# Antibody Fv variants against a Treponema putidum glutaredoxin family protein

Target, a glutaredoxin family protein from Treponema putidum: MKFDMDKIRIEVYTMTTCPHCPPVKAYCEDLPCSKVFFDETDPQFEERAKKLGVEWVPVVFVFSDKGERLGKYSSVEELKEAGF

Starting Fv, with heavy (H:) and light (L:) chains each numbered sequentially: VH: QVQLQQSDAELVKPGASVKISCKASGYSTTFLWAHWAKQKPEQGLEWIGYIDLESGGSKYNEKFKGKATLTADKSSSTAYMQLNSLTSEDSAVYFCKRFLLPHWGQGTTLTVSS VL: DIQMTQSPASLSVSVGETVTITCRASENVDNDLAWYQQKQGKSPQLLVYAASNLEDGVPSRFSGSGSGTQYSLKINSLQSEDFGSYYCQHNYDGIYTFGGGTRLEIK

Co-folded model of the target and the binder:
Amino acid sequence: MKFDMDKIRIEVYTMTTCPHCPPVKAYCEDLPCSKVFFDETDPQFEERAKKLGVEWVPVVFVFSDKGERLGKYSSVEELKEAGF
Amino acid sequence: QVQLQQSDAELVKPGASVKISCKASGYSTTFLWAHWAKQKPEQGLEWIGYIDLESGGSKYNEKFKGKATLTADKSSSTAYMQLNSLTSEDSAVYFCKRFLLPHWGQGTTLTVSS
Amino acid sequence: DIQMTQSPASLSVSVGETVTITCRASENVDNDLAWYQQKQGKSPQLLVYAASNLEDGVPSRFSGSGSGTQYSLKINSLQSEDFGSYYCQHNYDGIYTFGGGTRLEIK
């Protein structure tokens, strides 16, 4: 399914020591949508991650402009399959 | 690289208490919740609970309320689990895991023997 | 609470065979499922996270699949070092739920 990039916002969760995180972060950086990146240097990182049920990184959440969670992806491959 | 180090094996008598530890090095303590699990010989893994090292808040599997008490020292990035009123049913390996880390600690073997 | 039913409980196979282990959840777990390998006397080691993603350093003969309530770990061309126990694990709201485990033994 292809998303309307003007009507979504993504949140990207990574850790600076995570070897799988750089490719996902780089891929999302180039996407033409609203985006925010969080890592463990953010003092709110654990609280945000827990509210979303994050147990591992990387993970990308897709939200509608109304805040509805539309998707959750853990790799560049998963993002491509979803139409990103 | 984060390292998890659990305290050494314990041999204790029934009715005693024991306090085991899980120290993380290489990360800030403010984001590393500590989870604990129990594994009896030749049995599966059973979640005990977690503690938030920053706030001291905790959550327990109902089965372990009253048996386990979770505490932490955030300045040393160390989580603790105290097990009370020990019986032979408490003989197990106890593992810790920190939030978002892929690895469990090496385990702490507890033997409760008369 | 979510129940995780893992099968089979044990399996006796030869080197070179292909193995599939399954984990069924009592409700949708939204791919929040991991697979661990545990050798005798050792801690659990992460193999697969988020249902289908291999942890760094895990051989490509391992693969995870599934969605919703049904998940599988597949080991192609089993090697001698693959014998041991395997567990699925789900995380919800800080609560860990483990499958009952699968003991994989040499035939």

All structures and changes in binding described here were predicted computationally, and none was confirmed by measurement.

## CDR-H1 and the light-chain loops

The first variant was H:F31I, in CDR-H1. The phenylalanine lay against target M15, and its backbone hydrogen-bonded to target E46 (unprefixed residues are the target's throughout). Predicted affinity was essentially unchanged, so the starting design was kept. Isoleucine only grazed E46, suggesting that the original contacts contributed little.

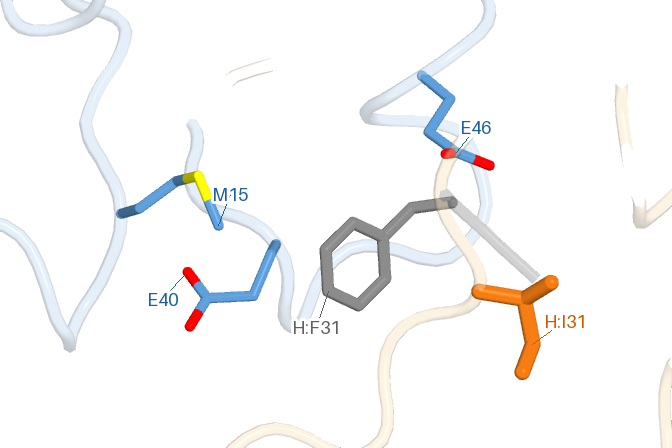
H:F31I near M15, E40 and E46, with the old side chain in gray, the new one in orange and target residues in blue. Dashes in these pictures mark polar contacts in a single prediction; the description keeps to bonds found in a majority of the models.

L:D32K reversed the charge of a CDR-L1 aspartate that formed a salt bridge with K72. The variant ranked far lower. It could not be placed reliably on the target, probably because an attraction to K72 had become a repulsion.

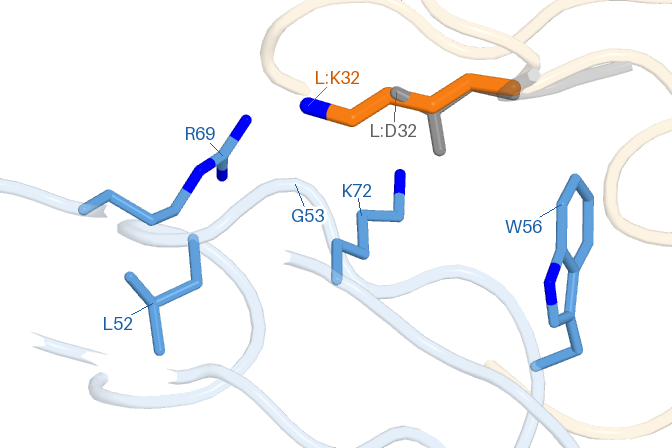
L:D32K laid onto the earlier design's pose, with L52, G53, W56, R69 and K72.

In CDR-L3, L:G94L replaced a glycine that had no consistent contact with the target. Predicted affinity rose, and this became the best design so far. Leucine rested against K50 and G53, apparently covering unused surface. Elsewhere, H:D52 gained a salt bridge with K50, and L:D30 gained a salt bridge and a backbone hydrogen bond with K72.

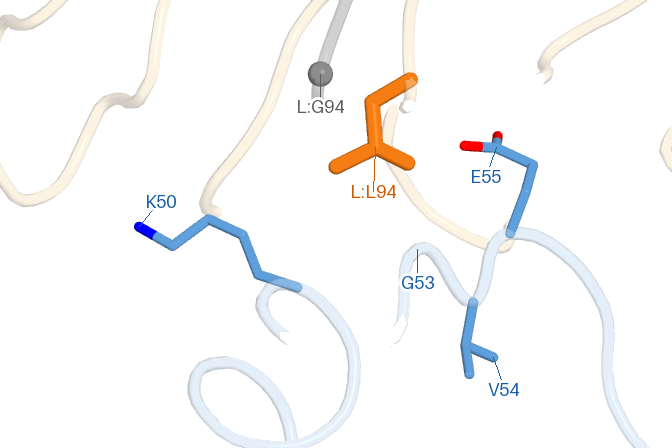
L:G94L beside K50, G53, V54 and E55.

L:N53I removed a CDR-L2 amide that hydrogen-bonded to E78. This variant ranked lower than the best design so far. Isoleucine lay against S74, and the L:D30 backbone bond to K72 disappeared. Nonpolar contact seemed a poor substitute for a hydrogen-bond donor on this polar patch.

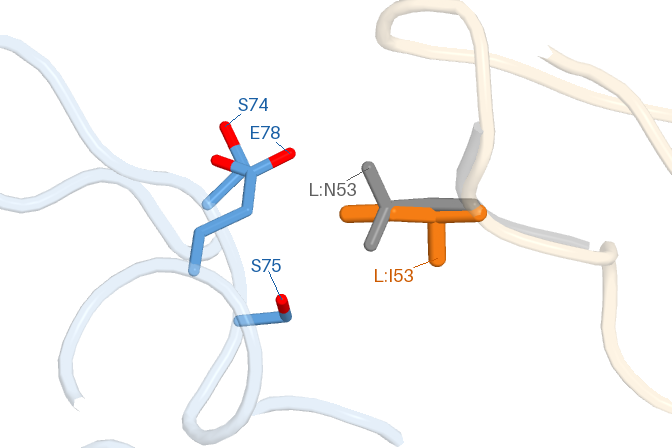
L:N53I near S74, S75 and E78.

H:T29F/L32S altered CDR-H1, where the threonine brushed E46 and the leucine packed against it. Together, the edits lowered predicted affinity. Phenylalanine reached M15, E40, F45 and E46, while serine scarcely met E46. L:A50 gained contact with W56, but the L:D30–K72 salt bridge and the H:F99–E55 and L:L46–W56 contacts were lost. These losses may have outweighed the added packing, though neither edit was tested alone.

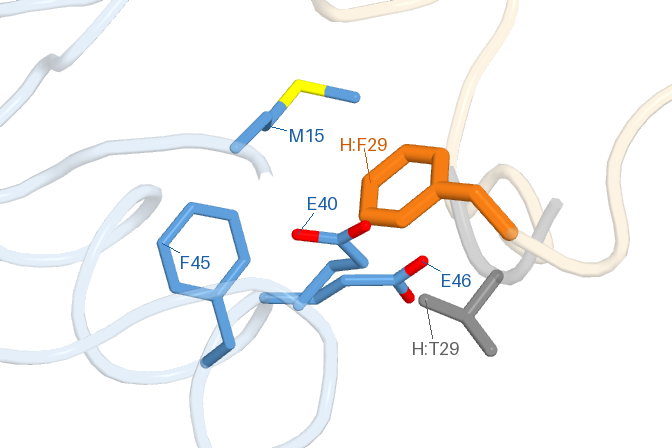
H:T29F with M15, E40, F45 and E46.

## The region around E55 and W56

L:Y96F removed the hydroxyl from a CDR-L3 tyrosine that both packed against E55 and hydrogen-bonded to it. Predicted affinity was far lower, and no dependable binding arrangement emerged. Since the ring was retained, the hydroxyl's bond to the carboxylate was probably central to the interface.

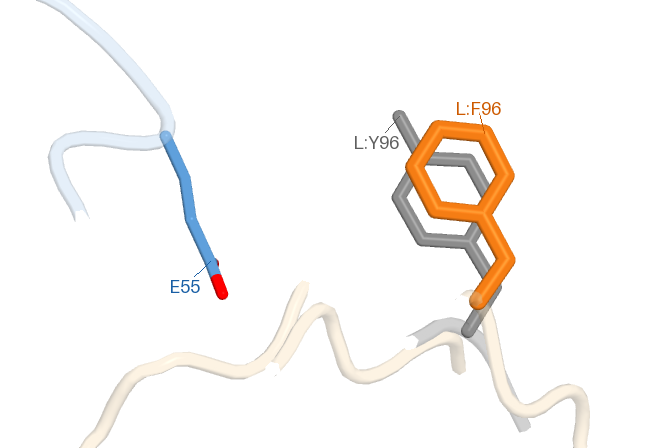
L:Y96F beside E55.

In the same loop, L:N91S shortened an asparagine that by then only packed against E55. The variant ranked higher and became the best design so far. Serine kept that contact, while H:F99 lost its own with E55. The contacts did not explain the gain, although a smaller polar residue may have fitted more easily.

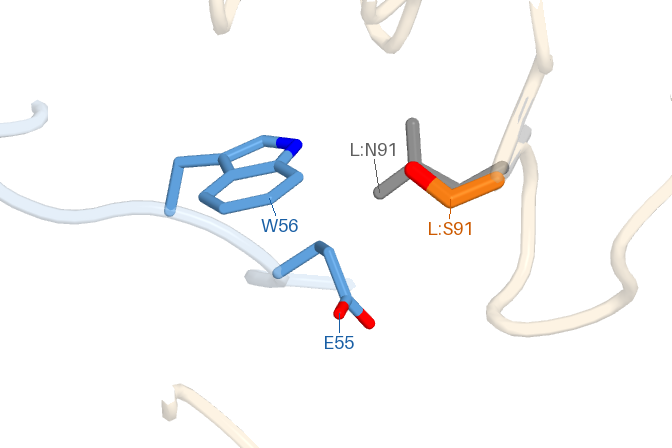
L:N91S near E55 and W56.

## The light-chain surface from H20 to E78

L:N53D placed a carboxylate where the asparagine now made only glancing contact with S74, S75 and E78. Predicted affinity dropped sharply. Aspartate hydrogen-bonded to S74 but sat close to the negatively charged E78, and L:S52 lost its hydrogen bond to that glutamate. Repulsion was the likely cause. Together with the isoleucine result, this pointed to a preference for a neutral polar residue.

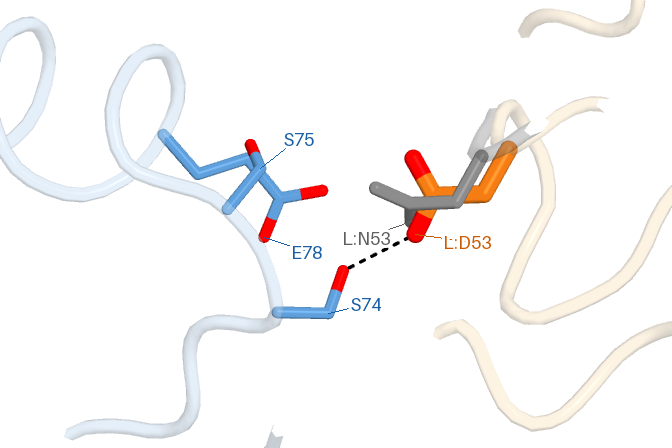
L:N53D with S74, S75 and E78.

L:A34L/Y49W enlarged a CDR-L1 alanine that lay against W56 and a framework tyrosine that contacted H20 and W56. The pair ranked far lower. The new residues kept the same partners, L:A50 gained contact with W56, and L:D56 added a hydrogen bond to H20. However, L:D30 lost its bonds to K72, and H:F99 left E46. Extra bulk around W56 may have shifted the Fv, but the effect could not be assigned to either edit.

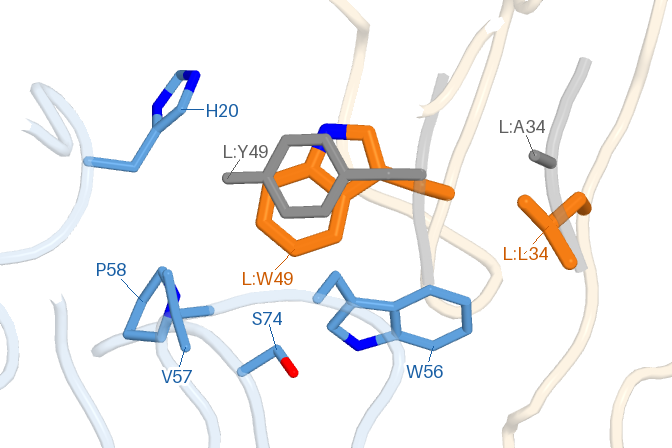
L:A34L/Y49W among H20, W56, V57, P58 and S74.

L:D30E lengthened a CDR-L1 aspartate that formed salt bridges with R69 and K72 and a backbone hydrogen bond to K72. A lower predicted affinity followed. Glutamate preserved the salt bridges but not the backbone bond, and the L:S52–E78 bond and the L:D56 backbone bond to H20 also disappeared. Side-chain length therefore appeared to matter as well as charge.

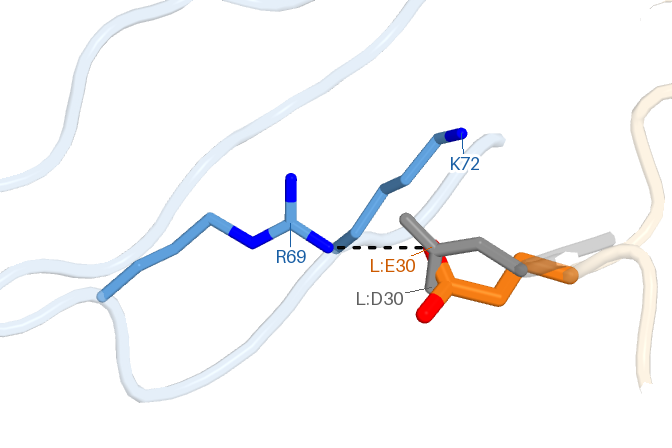
L:D30E facing R69 and K72.

## The heavy-chain loops and CDR-L3

H:T30N changed a CDR-H1 threonine that rested on M15 and E40. It ranked about level with the best design so far and was not carried forward. Asparagine packed against E40 and hydrogen-bonded to its backbone, and H:Y27 also bonded to E40. These polar gains may merely have offset the lost M15 contact.

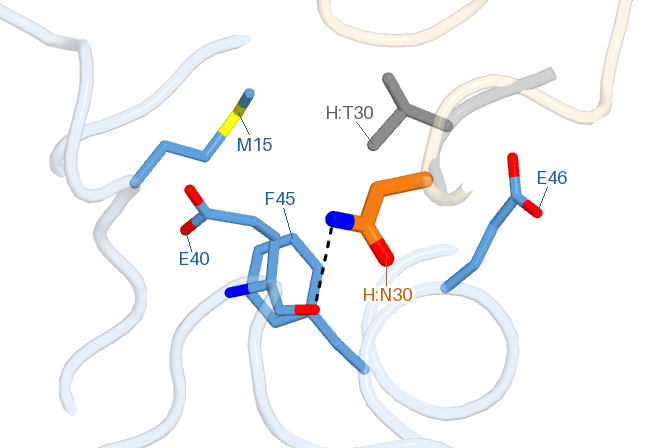
H:T30N near M15, E40, F45 and E46.

H:K97L removed the CDR-H3 lysine that formed a salt bridge with E55. The variant ranked lower. Leucine found no stable partner on the target, H:D52 exchanged its K50 salt bridge for proximity to the like-charged E46, and packing shifted along CDR-H3. E55 probably benefited from a positive counter-charge that leucine could not supply.

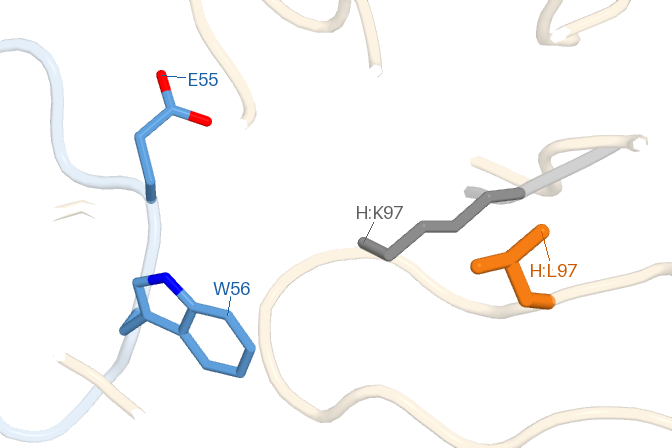
H:K97L near E55 and W56.

L:L94Q put an amide in place of the leucine lying against K50 and G53. Predicted affinity stayed about the same, and leucine was retained. Glutamine hydrogen-bonded to the K50 backbone, so either polar or nonpolar contact seemed able to serve here.

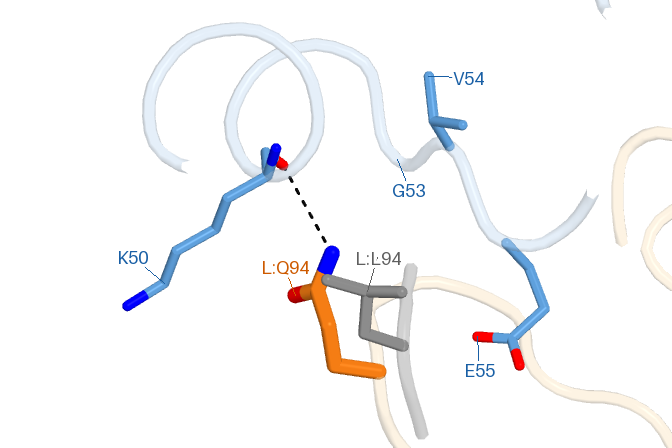
L:L94Q beside K50, G53, V54 and E55.

H:D52E/F99W combined edits in CDR-H2 and CDR-H3. The aspartate formed a salt bridge with K50, and the phenylalanine lay against E46, A49 and V54. This variant ranked far higher and became the best design so far. Glutamate kept the K50 salt bridge despite sitting near E46. Tryptophan packed against E46, A49 and E55 and hydrogen-bonded to the V54 backbone. In addition, H:W33 gained packing and a hydrogen bond with E46, and H:L32 reached F45. The indole's larger surface and its NH donor offered a plausible explanation, but the contributions of the edits were not separated.

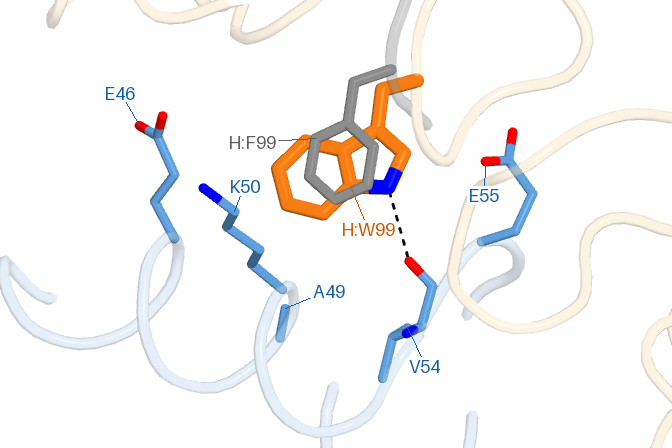
H:F99W with E46, A49, K50, V54 and E55.

L:L94G restored the starting glycine where leucine now touched K50, G53 and E55. Predicted affinity fell. Glycine made no lasting contact, and the H:W33–E46 and H:W99–E55 packing and the L:D30 backbone bond to K72 were lost, despite new heavy-chain contacts with M15, T17 and W56. Taken with the leucine and glutamine results, this suggested that the position needed a side chain long enough to reach K50.

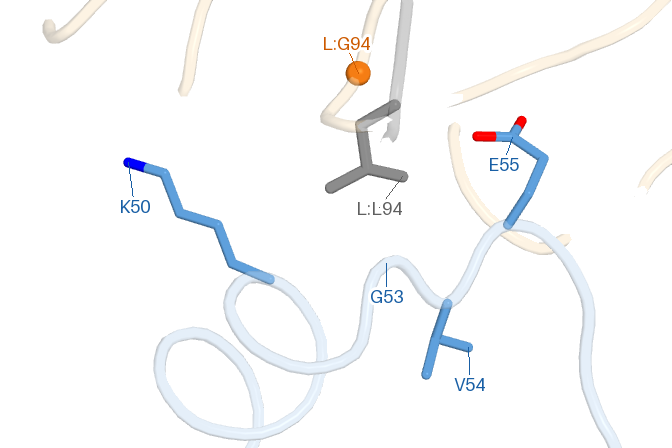
L:L94G near K50, G53, V54 and E55.

H:L100N made polar a CDR-H3 leucine that packed against M15, F45, V54 and E55 and shared a backbone-to-backbone hydrogen bond with E55. The resulting design ranked lower. Asparagine kept that bond and added one to the V57 backbone, but the packing was gone. H:W99 also left E46 and A49, and H:W33 moved its hydrogen bond from E46 to E55. An amide was probably ill suited to this largely hydrophobic site.

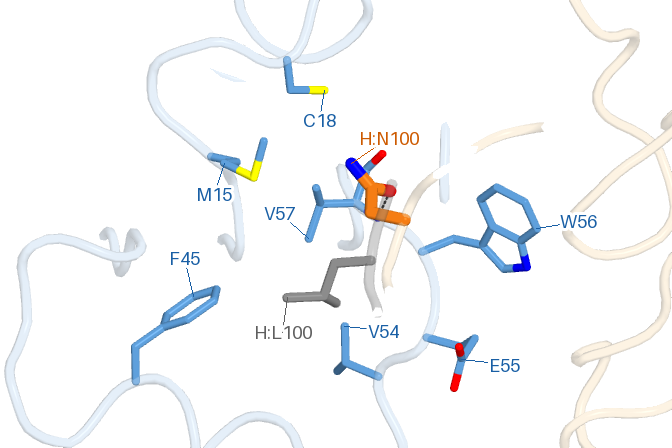
H:L100N among M15, C18, F45, V54, E55, W56 and V57.

## The complete interface

The best design overall carried H:D52E/F99W and L:N91S/G94L. It ranked far higher than the starting design, and its interface was predicted with confidence.

Final sequence: VH: QVQLQQSDAELVKPGASVKISCKASGYSTTFLWAHWAKQKPEQGLEWIGYIELESGGSKYNEKFKGKATLTADKSSSTAYMQLNSLTSEDSAVYFCKRWLLPHWGQGTTLTVSS VL: DIQMTQSPASLSVSVGETVTITCRASENVDNDLAWYQQKQGKSPQLLVYAASNLEDGVPSRFSGSGSGTQYSLKINSLQSEDFGSYYCQHSYDLIYTFGGGTRLEIK

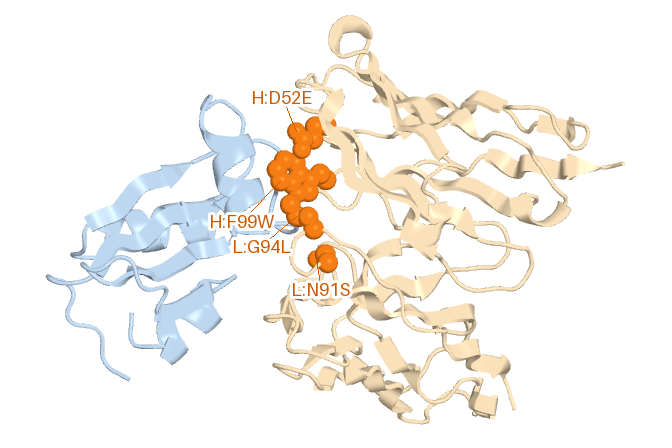
The final complex, with the target in pale blue, the binder in pale orange and side chains that differ from the start as orange spheres.

The predictions favored a binder centered on E55, with a tyrosine hydroxyl at L:96, a positive charge at H:97 and a small serine at L:91. Beside this polar core, they favored hydrophobic leucine at H:100 against M15, F45 and V54, and a side chain such as leucine or glutamine at L:94 reaching K50. Tryptophan at H:99 and glutamate at H:52 were favored as a pair along E46, A49 and K50. The basic R69 and K72 patch was best matched by aspartates at L:30 and L:32, and E78 by neutral asparagine at L:53.

The predictions argued against like charges facing K72 or E78, removing the polar partners of E55, lengthening L:D30, and enlarging L:A34 and L:Y49 together around W56. The single edits at H:30 and H:31 made little difference, and new contacts elsewhere often failed to help when established ones were lost.